User: I have a nanobody designed against a DUF7768 domain-containing protein from the Terrabacteria group.

Target: MAMRRVIIESPYGKTVDGRQAGAIEIVRNVTYAQRAMAHSLSLGEAPYLSHLLYTQCLDDSDPVQRKQGIAAGRRWGDAAEVCAVYVDYGVTPGMKEGMKHHEQNRIGVAARSIGKNP

Starting nanobody: EVQLVESGGGLVQPGGSLRLSCAASGRTDSIFMMGWFRQAPGKGRELVASIFVRRGRTYYPDSVEGRFTISRDNAKRMVYLQMNSLRAEDTAVYYCAAILDDDDEYTDLYWGQGTQVTVSS

The two are predicted to dock like this:
């Protein structure tokens, strides 16, 4: 059975109105995102989580690099077969935008709960 | 706030059908997406159907595809799950859930109380 391509939506700690999310919140969200990826892998899926990937190798505060990461993420997102939304810490406005985008592209959207971080 | 109340669960033979209902009240105009989850004993909650409120696009996992149908009656603020060709492995507590599209930084899923579905010979 072929591994289904899955784009994952989960909270990240993003700057809002010029403020950074707190360090504890960022660590929480990164840990949760990693758990979501592992959960998707345990289901035999091929998960993709662009904001975890490209923020590790690009400077998201540089507009050129940010655009590059977004464009690359969208390219892979266009190939996704399912959008999996991990909802244990709520659904952020950014996650809702992603869900709407994938629904418009005829990608099924599945909500998932794996429990909050230990 | 949104309140969700499920009904329609019960005991059914394998191959039978059941229709679950979910009545929504409160800020129902803000609902962005609704779905049905199920939870068998000792397991986590598993999505079995979802529907986008605006465009009506639905999603089903492979385990129920072709057997379960989610539908919505906007006027009555009702969501339904038609379950056909039921199997023993469909036995679970079924929960209605909603995601609201509001302006708050976090939106929890709203859950109903659950309704038991038992499929046994």
């Amino acid at each position: 059975m072929a591994m289904r391509r899955v784009i994952i939506e989960s909270p990240y700690g993003k700057t809002v109105d010029g403020r950074q999310a707190g360090a504890i919140e960022i660590v929480r969200n990164v840990t949760y995102a990693q758990r979501a990826m592992a959960h998707s892998l345990s289901l035999g899926e091929a998960p993709y989580l662009s904001h975890l990937l490209y923020t590790q190798c690009l400077d998201d505060s540089d507009p050129v690099q940010r655009k590059q990461g977004i464009a690359a993420g969208r390219r892979w997102g266009d190939a996704a077969e399912v959008c999996a939304v991990y909802v244990d810490y709520g659904v952020t406005p950014g996650m809702k935008e992603g869900m709407k985008h994938h629904e418009q592209n005829r990608i099924g959207v599945a909500a998932r709960s794996i429990g909050k971080n230990p | 706030e949104v309140q969700l109340v499920e009904s329609g669960g019960g005991l059914v033979q394998p191959g039978g059908s059941l229709r679950l209902s979910c009545a929504a009240s409160g800020r129902t105009d803000s609902i962005f997406m609704m779905g049905w989850f199920r939870q068998a004993p000792g397991k986590g909650r598993e999505l079995v159907a979802s529907i986008f409120v605006r465009r009506g696009r639905t999603y089903y996992p492979d385990s129920v595809e072709g057997r379960f149908t989610i539908s919505r009656d906007n006027a009555k603020r009702m969501v339904y799950l038609q379950m056909n060709s039921l199997r023993a492995e469909d036995t679970a507590v079924y929960y209605c859930a909603a995601i609201l599209d509001d302006d708050d930084e976090y939106t929890d899923l709203y859950w109903g109380q659950g309704t038991q579905v038992t499929v046994s010979s």

How does it sit on the target?

Expert: It has no reliable placement. All structures and binding outcomes here come from computed models of the complex, not from measurements. Residues are numbered sequentially along each chain, not by an antibody scheme.

User: Is binding impaired by D108→H in CDR3?

Expert: Yes, it's predicted to be impaired. The replacement removes a negative charge, but neither version docks convincingly, so no contact explains the drop. The starting sequence remains the working design.

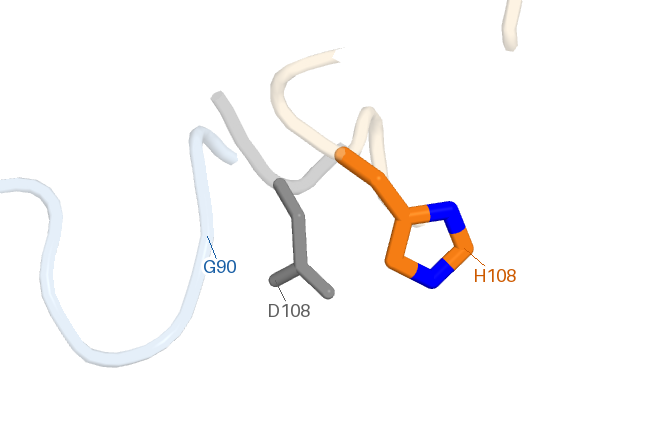
D108→H near target G90, with the old side chain in gray, the new one in orange and the target in blue. These views use one predicted model apiece and draw its polar contacts as dashes; the text follows the consensus of the predictions, so the two can differ.

User: Would R55→S in CDR2 be a gain or a loss?

Expert: A predicted gain. The nanobody now takes a definite position, with S55 hydrogen-bonding to target E103. Arginine could in principle pair with that glutamate, so serine's advantage may lie in its smaller size. R55→S enters the working design.

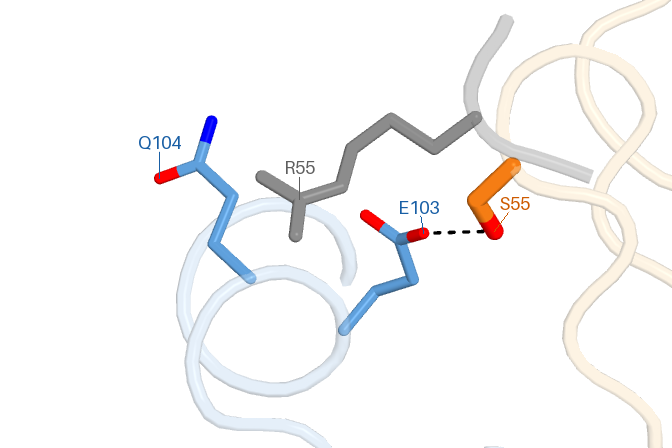
R55→S beside target E103 and Q104.

User: Is binding lower or higher after T107→I in CDR3?

Expert: Far lower, in the model. T107 makes a backbone-to-backbone hydrogen bond with target V91 and another hydrogen bond to target K96. With isoleucine, the placement becomes unreliable, perhaps because the hydroxyl is gone or the side chain is too large. T107 stays.

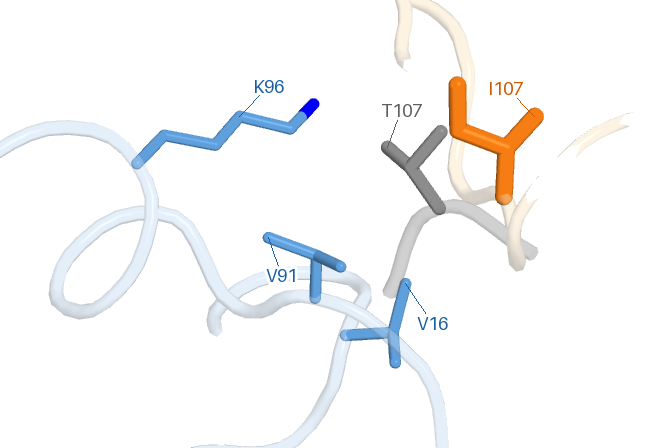
T107→I with target V16, V91 and K96.

User: With S55 in place, would D108→H hurt how the nanobody sticks?

Expert: Yes, it's predicted to hurt here too. D108 only grazes target G90, yet histidine leaves the docking uncertain. So faint a contact doesn't explain the loss. D108 is kept.

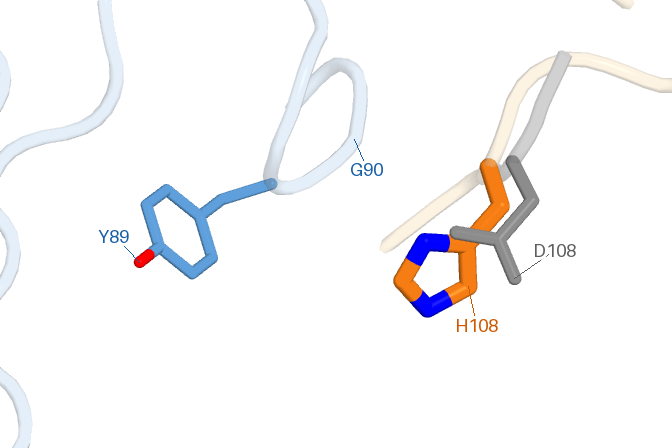
D108→H near target Y89 and G90.

User: Is the T107→S variant a stronger binder than the working design, or a weaker one?

Expert: Neither; its predicted binding is about equal. Serine keeps both hydrogen bonds, to target V91 and K96, which suggests that threonine's methyl group is dispensable. The working design retains threonine.

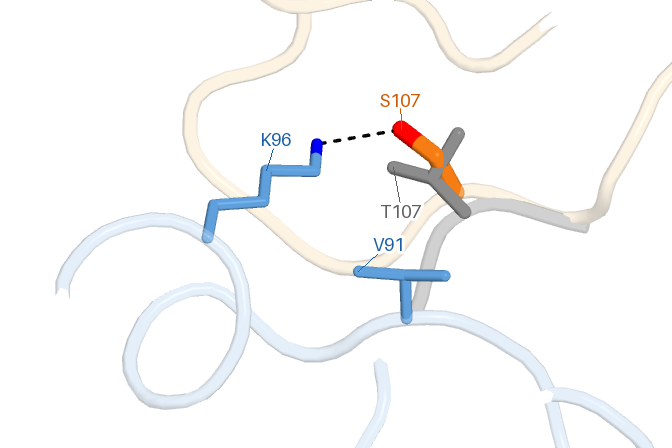
T107→S with target V91 and K96.

User: Does F52→R in CDR2 impair binding?

Expert: Yes, the predicted damage is severe. F52 rests against target M99, E103 and V109, where a helix runs beside a strand. The arginine variant finds no dependable position, probably because a flexible, charged side chain suits this largely nonpolar patch poorly. F52 stays.

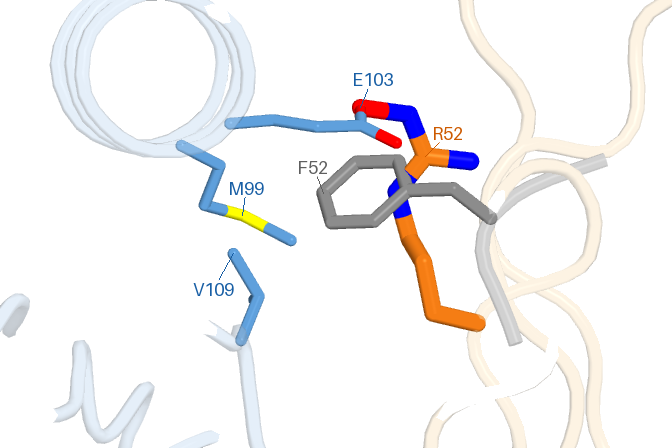
F52→R with target M99, E103 and V109.

User: Would F32→D in CDR1 be a gain or a loss?

Expert: A large computed loss. F32 lies against M99 and K100 on the target's helix, and with aspartate the complex is no longer well defined. Despite the nearby lysine, a negative charge apparently can't substitute for nonpolar packing. The replacement is dropped.

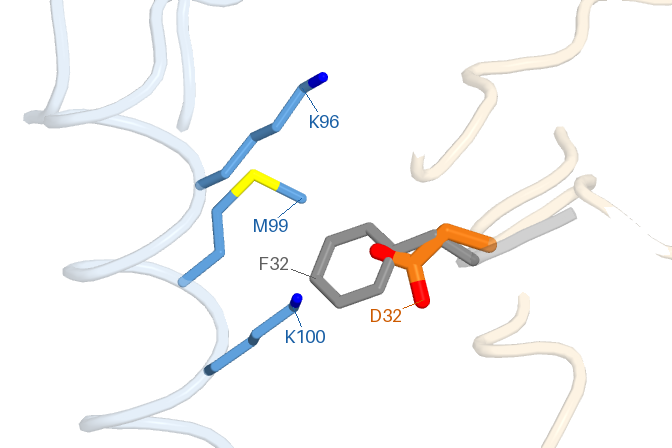
F32→D beside target K96, M99 and K100.

User: Is binding lower or higher after F32→L?

Expert: Neither; it's modelled as essentially the same. Leucine covers target M99 and K100 as phenylalanine does. Elsewhere, binder M33 gains contact with target M99, while binder Y106 loses contact with target G90. Position 32 seems to need hydrophobic bulk, with or without a ring. F32 remains.

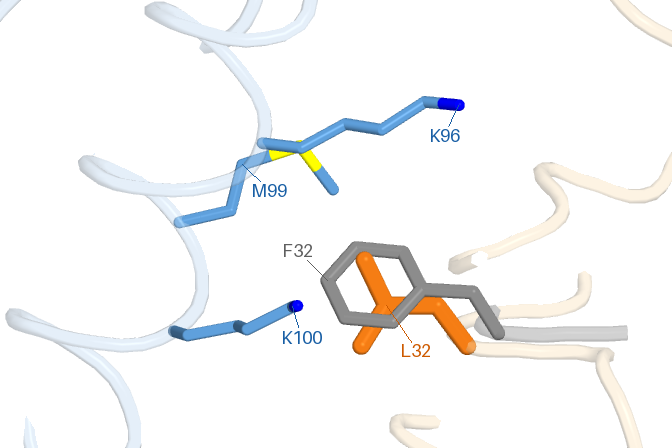
F32→L beside target K96, M99 and K100.

User: Would F52→Y hurt the nanobody's hold?

Expert: Yes, it's expected to, though less than arginine. Tyrosine adds only a hydroxyl, yet the fit against target M99, E103 and V109 gives way to an uncertain placement. The extra polar group may be hard to accommodate. Phenylalanine stays.

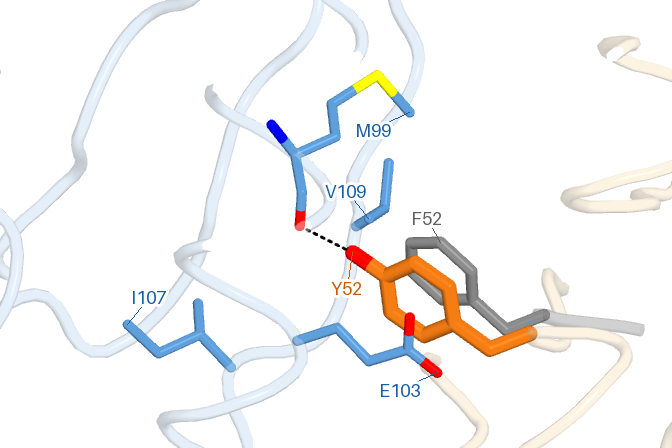
F52→Y with target M99, E103, I107 and V109.

User: Does D101→K in CDR3 make a stronger binder or a weaker one?

Expert: A much weaker one, by prediction. D101 forms a salt bridge with target K100, whereas the lysine variant doesn't dock reliably. Reversing the charge plausibly turns attraction into repulsion. The working design keeps D101.

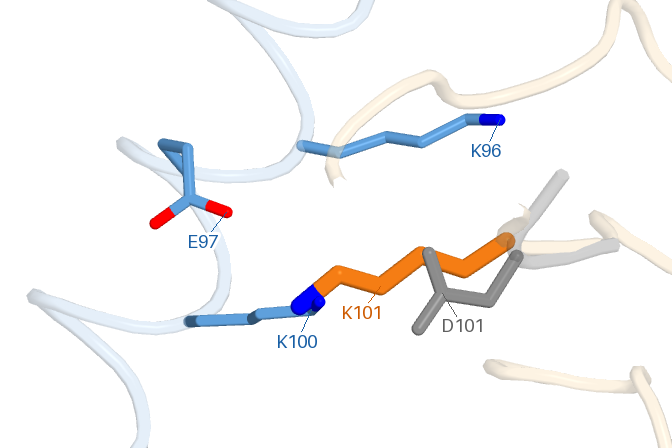
D101→K, laid onto the earlier design's pose, with target K96, E97 and K100.

User: Is binding impaired by T107→F?

Expert: Yes, heavily, according to the model. The arrangement in which T107 bonds to target V91 and K96 is replaced by no clear binding mode. Since isoleucine also fares badly and serine is tolerated, this position appears to favor a small side chain with a hydroxyl, though these variants don't separate size from polarity. T107 is retained.

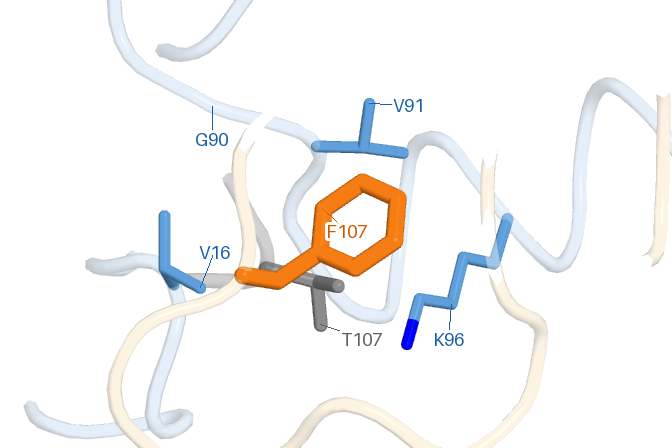
T107→F with target V16, G90, V91 and K96.

User: Would L100→E in CDR3 be a gain or a loss?

Expert: A computed gain. Both leucine and glutamate hydrogen-bond to target K96 through their backbone, and binder Y106 loses its packing against target G90, so the contacts don't account for the improvement. Longer-range attraction to target K96 and K100 is one possibility. L100→E joins R55→S in the working design.

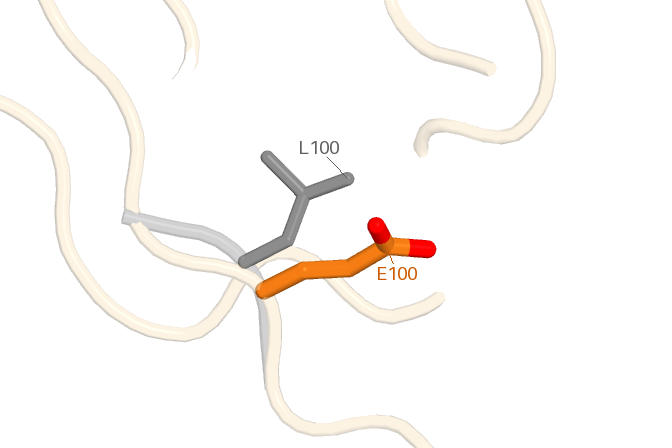
L100→E, with no target residue close enough to be drawn.

User: Is binding lower or higher after M33→Y in CDR1?

Expert: It's predicted to be far higher. M33 touches target M99 and V109. Tyrosine keeps both contacts, extends to target A111, and hydrogen-bonds to the backbone of V109 and A111. Binder I99 also comes to rest against target M99. The ring likely covers more nonpolar surface while its hydroxyl satisfies backbone groups along the strand. M33→Y is carried forward.

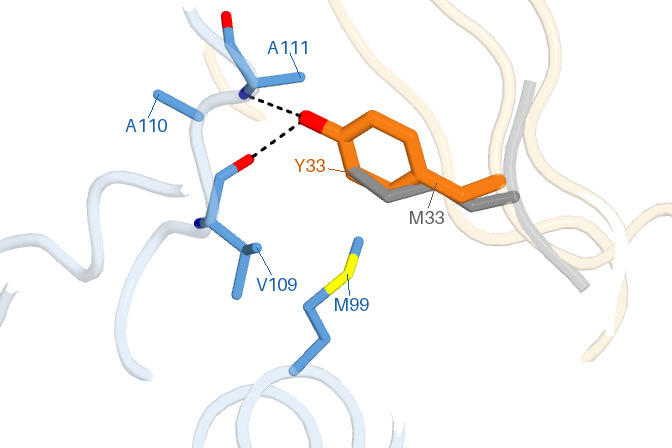
M33→Y with target M99, V109, A110 and A111.

User: Would F52→S hurt how this design sticks?

Expert: Yes, it's expected to hurt badly. The nanobody still docks, but serine reaches only target E103, giving up M99 and V109. Binder R57 also loses its packing against E103 and its hydrogen bond to that residue's backbone, although binder S55 gains packing there. Serine seems too small to fill the ring's place, so F52 stays.

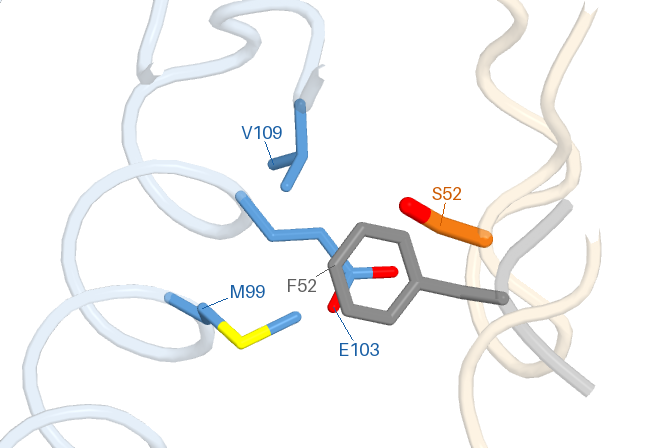
F52→S with target M99, E103 and V109.

User: Which better describes the D102→E variant in CDR3: stronger or weaker?

Expert: Neither; its modelled binding is about the same. D102 just brushes target K96, while E102 hydrogen-bonds to it through its own backbone. The charge is unchanged, and the added bond brings no evident benefit. The working design keeps D102.

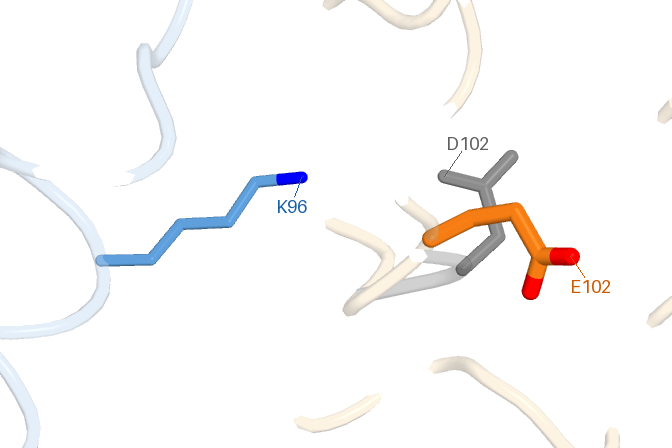
D102→E beside target K96.

User: With Y33 and E100 present, is binding impaired by F52→Y?

Expert: Yes, predicted binding falls again, although this time the complex stays well defined. Tyrosine still lies against target E103 and V109, but trades packing on M99 for a hydrogen bond to its backbone. Binder D102 also gains a bond from its backbone to target K96. The new bonds may not repay the lost packing and the cost of taking a hydroxyl out of water. F52 is kept.

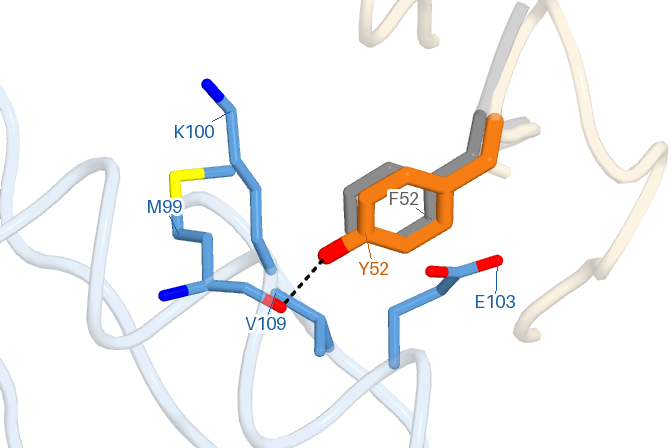
F52→Y with target M99, K100, E103 and V109.

User: Which design comes out best overall?

Expert: The one carrying M33→Y + R55→S + L100→E. It has a confidently modelled interface and is predicted to bind far better than the start.

Its sequence: EVQLVESGGGLVQPGGSLRLSCAASGRTDSIFYMGWFRQAPGKGRELVASIFVRSGRTYYPDSVEGRFTISRDNAKRMVYLQMNSLRAEDTAVYYCAAIEDDDDEYTDLYWGQGTQVTVSS

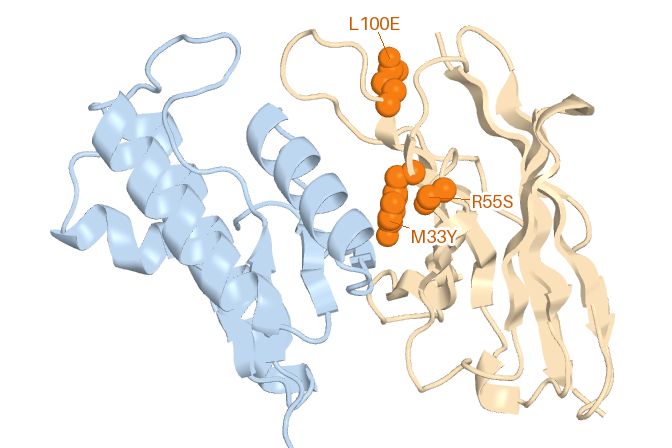
The whole final complex, with the target in pale blue, the binder in pale orange and the side chains that differ from the start as orange spheres.

User: What does this target want from a binder?

Expert: The predictions favor hydrophobic cover over target M99 and V109. On the binder, that means phenylalanine at 52, phenylalanine or leucine at 32, and tyrosine at 33, which also bonds to the target's strand backbone.

Around that core, they favor serine at binder position 55, facing target E103, and threonine or serine at 107, whose backbone pairs with target V91. Acidic CDR3 residues suit the area near target K96 and K100: glutamate at 100, aspartate at 101 for the salt bridge, and either at 102.

Other modelled contacts are untested by replacement. Binder F37, L47, S50 and Y59 meet the target's V109 to A111 strand, binder R57 engages target E103 and R106, and binder D62 pairs with target R4.

The models disfavor arginine, serine and even tyrosine at binder position 52, aspartate at 32, lysine at 101, larger hydrophobic residues at 107 and histidine at 108. An added hydrogen bond looks most useful when the existing packing survives alongside it.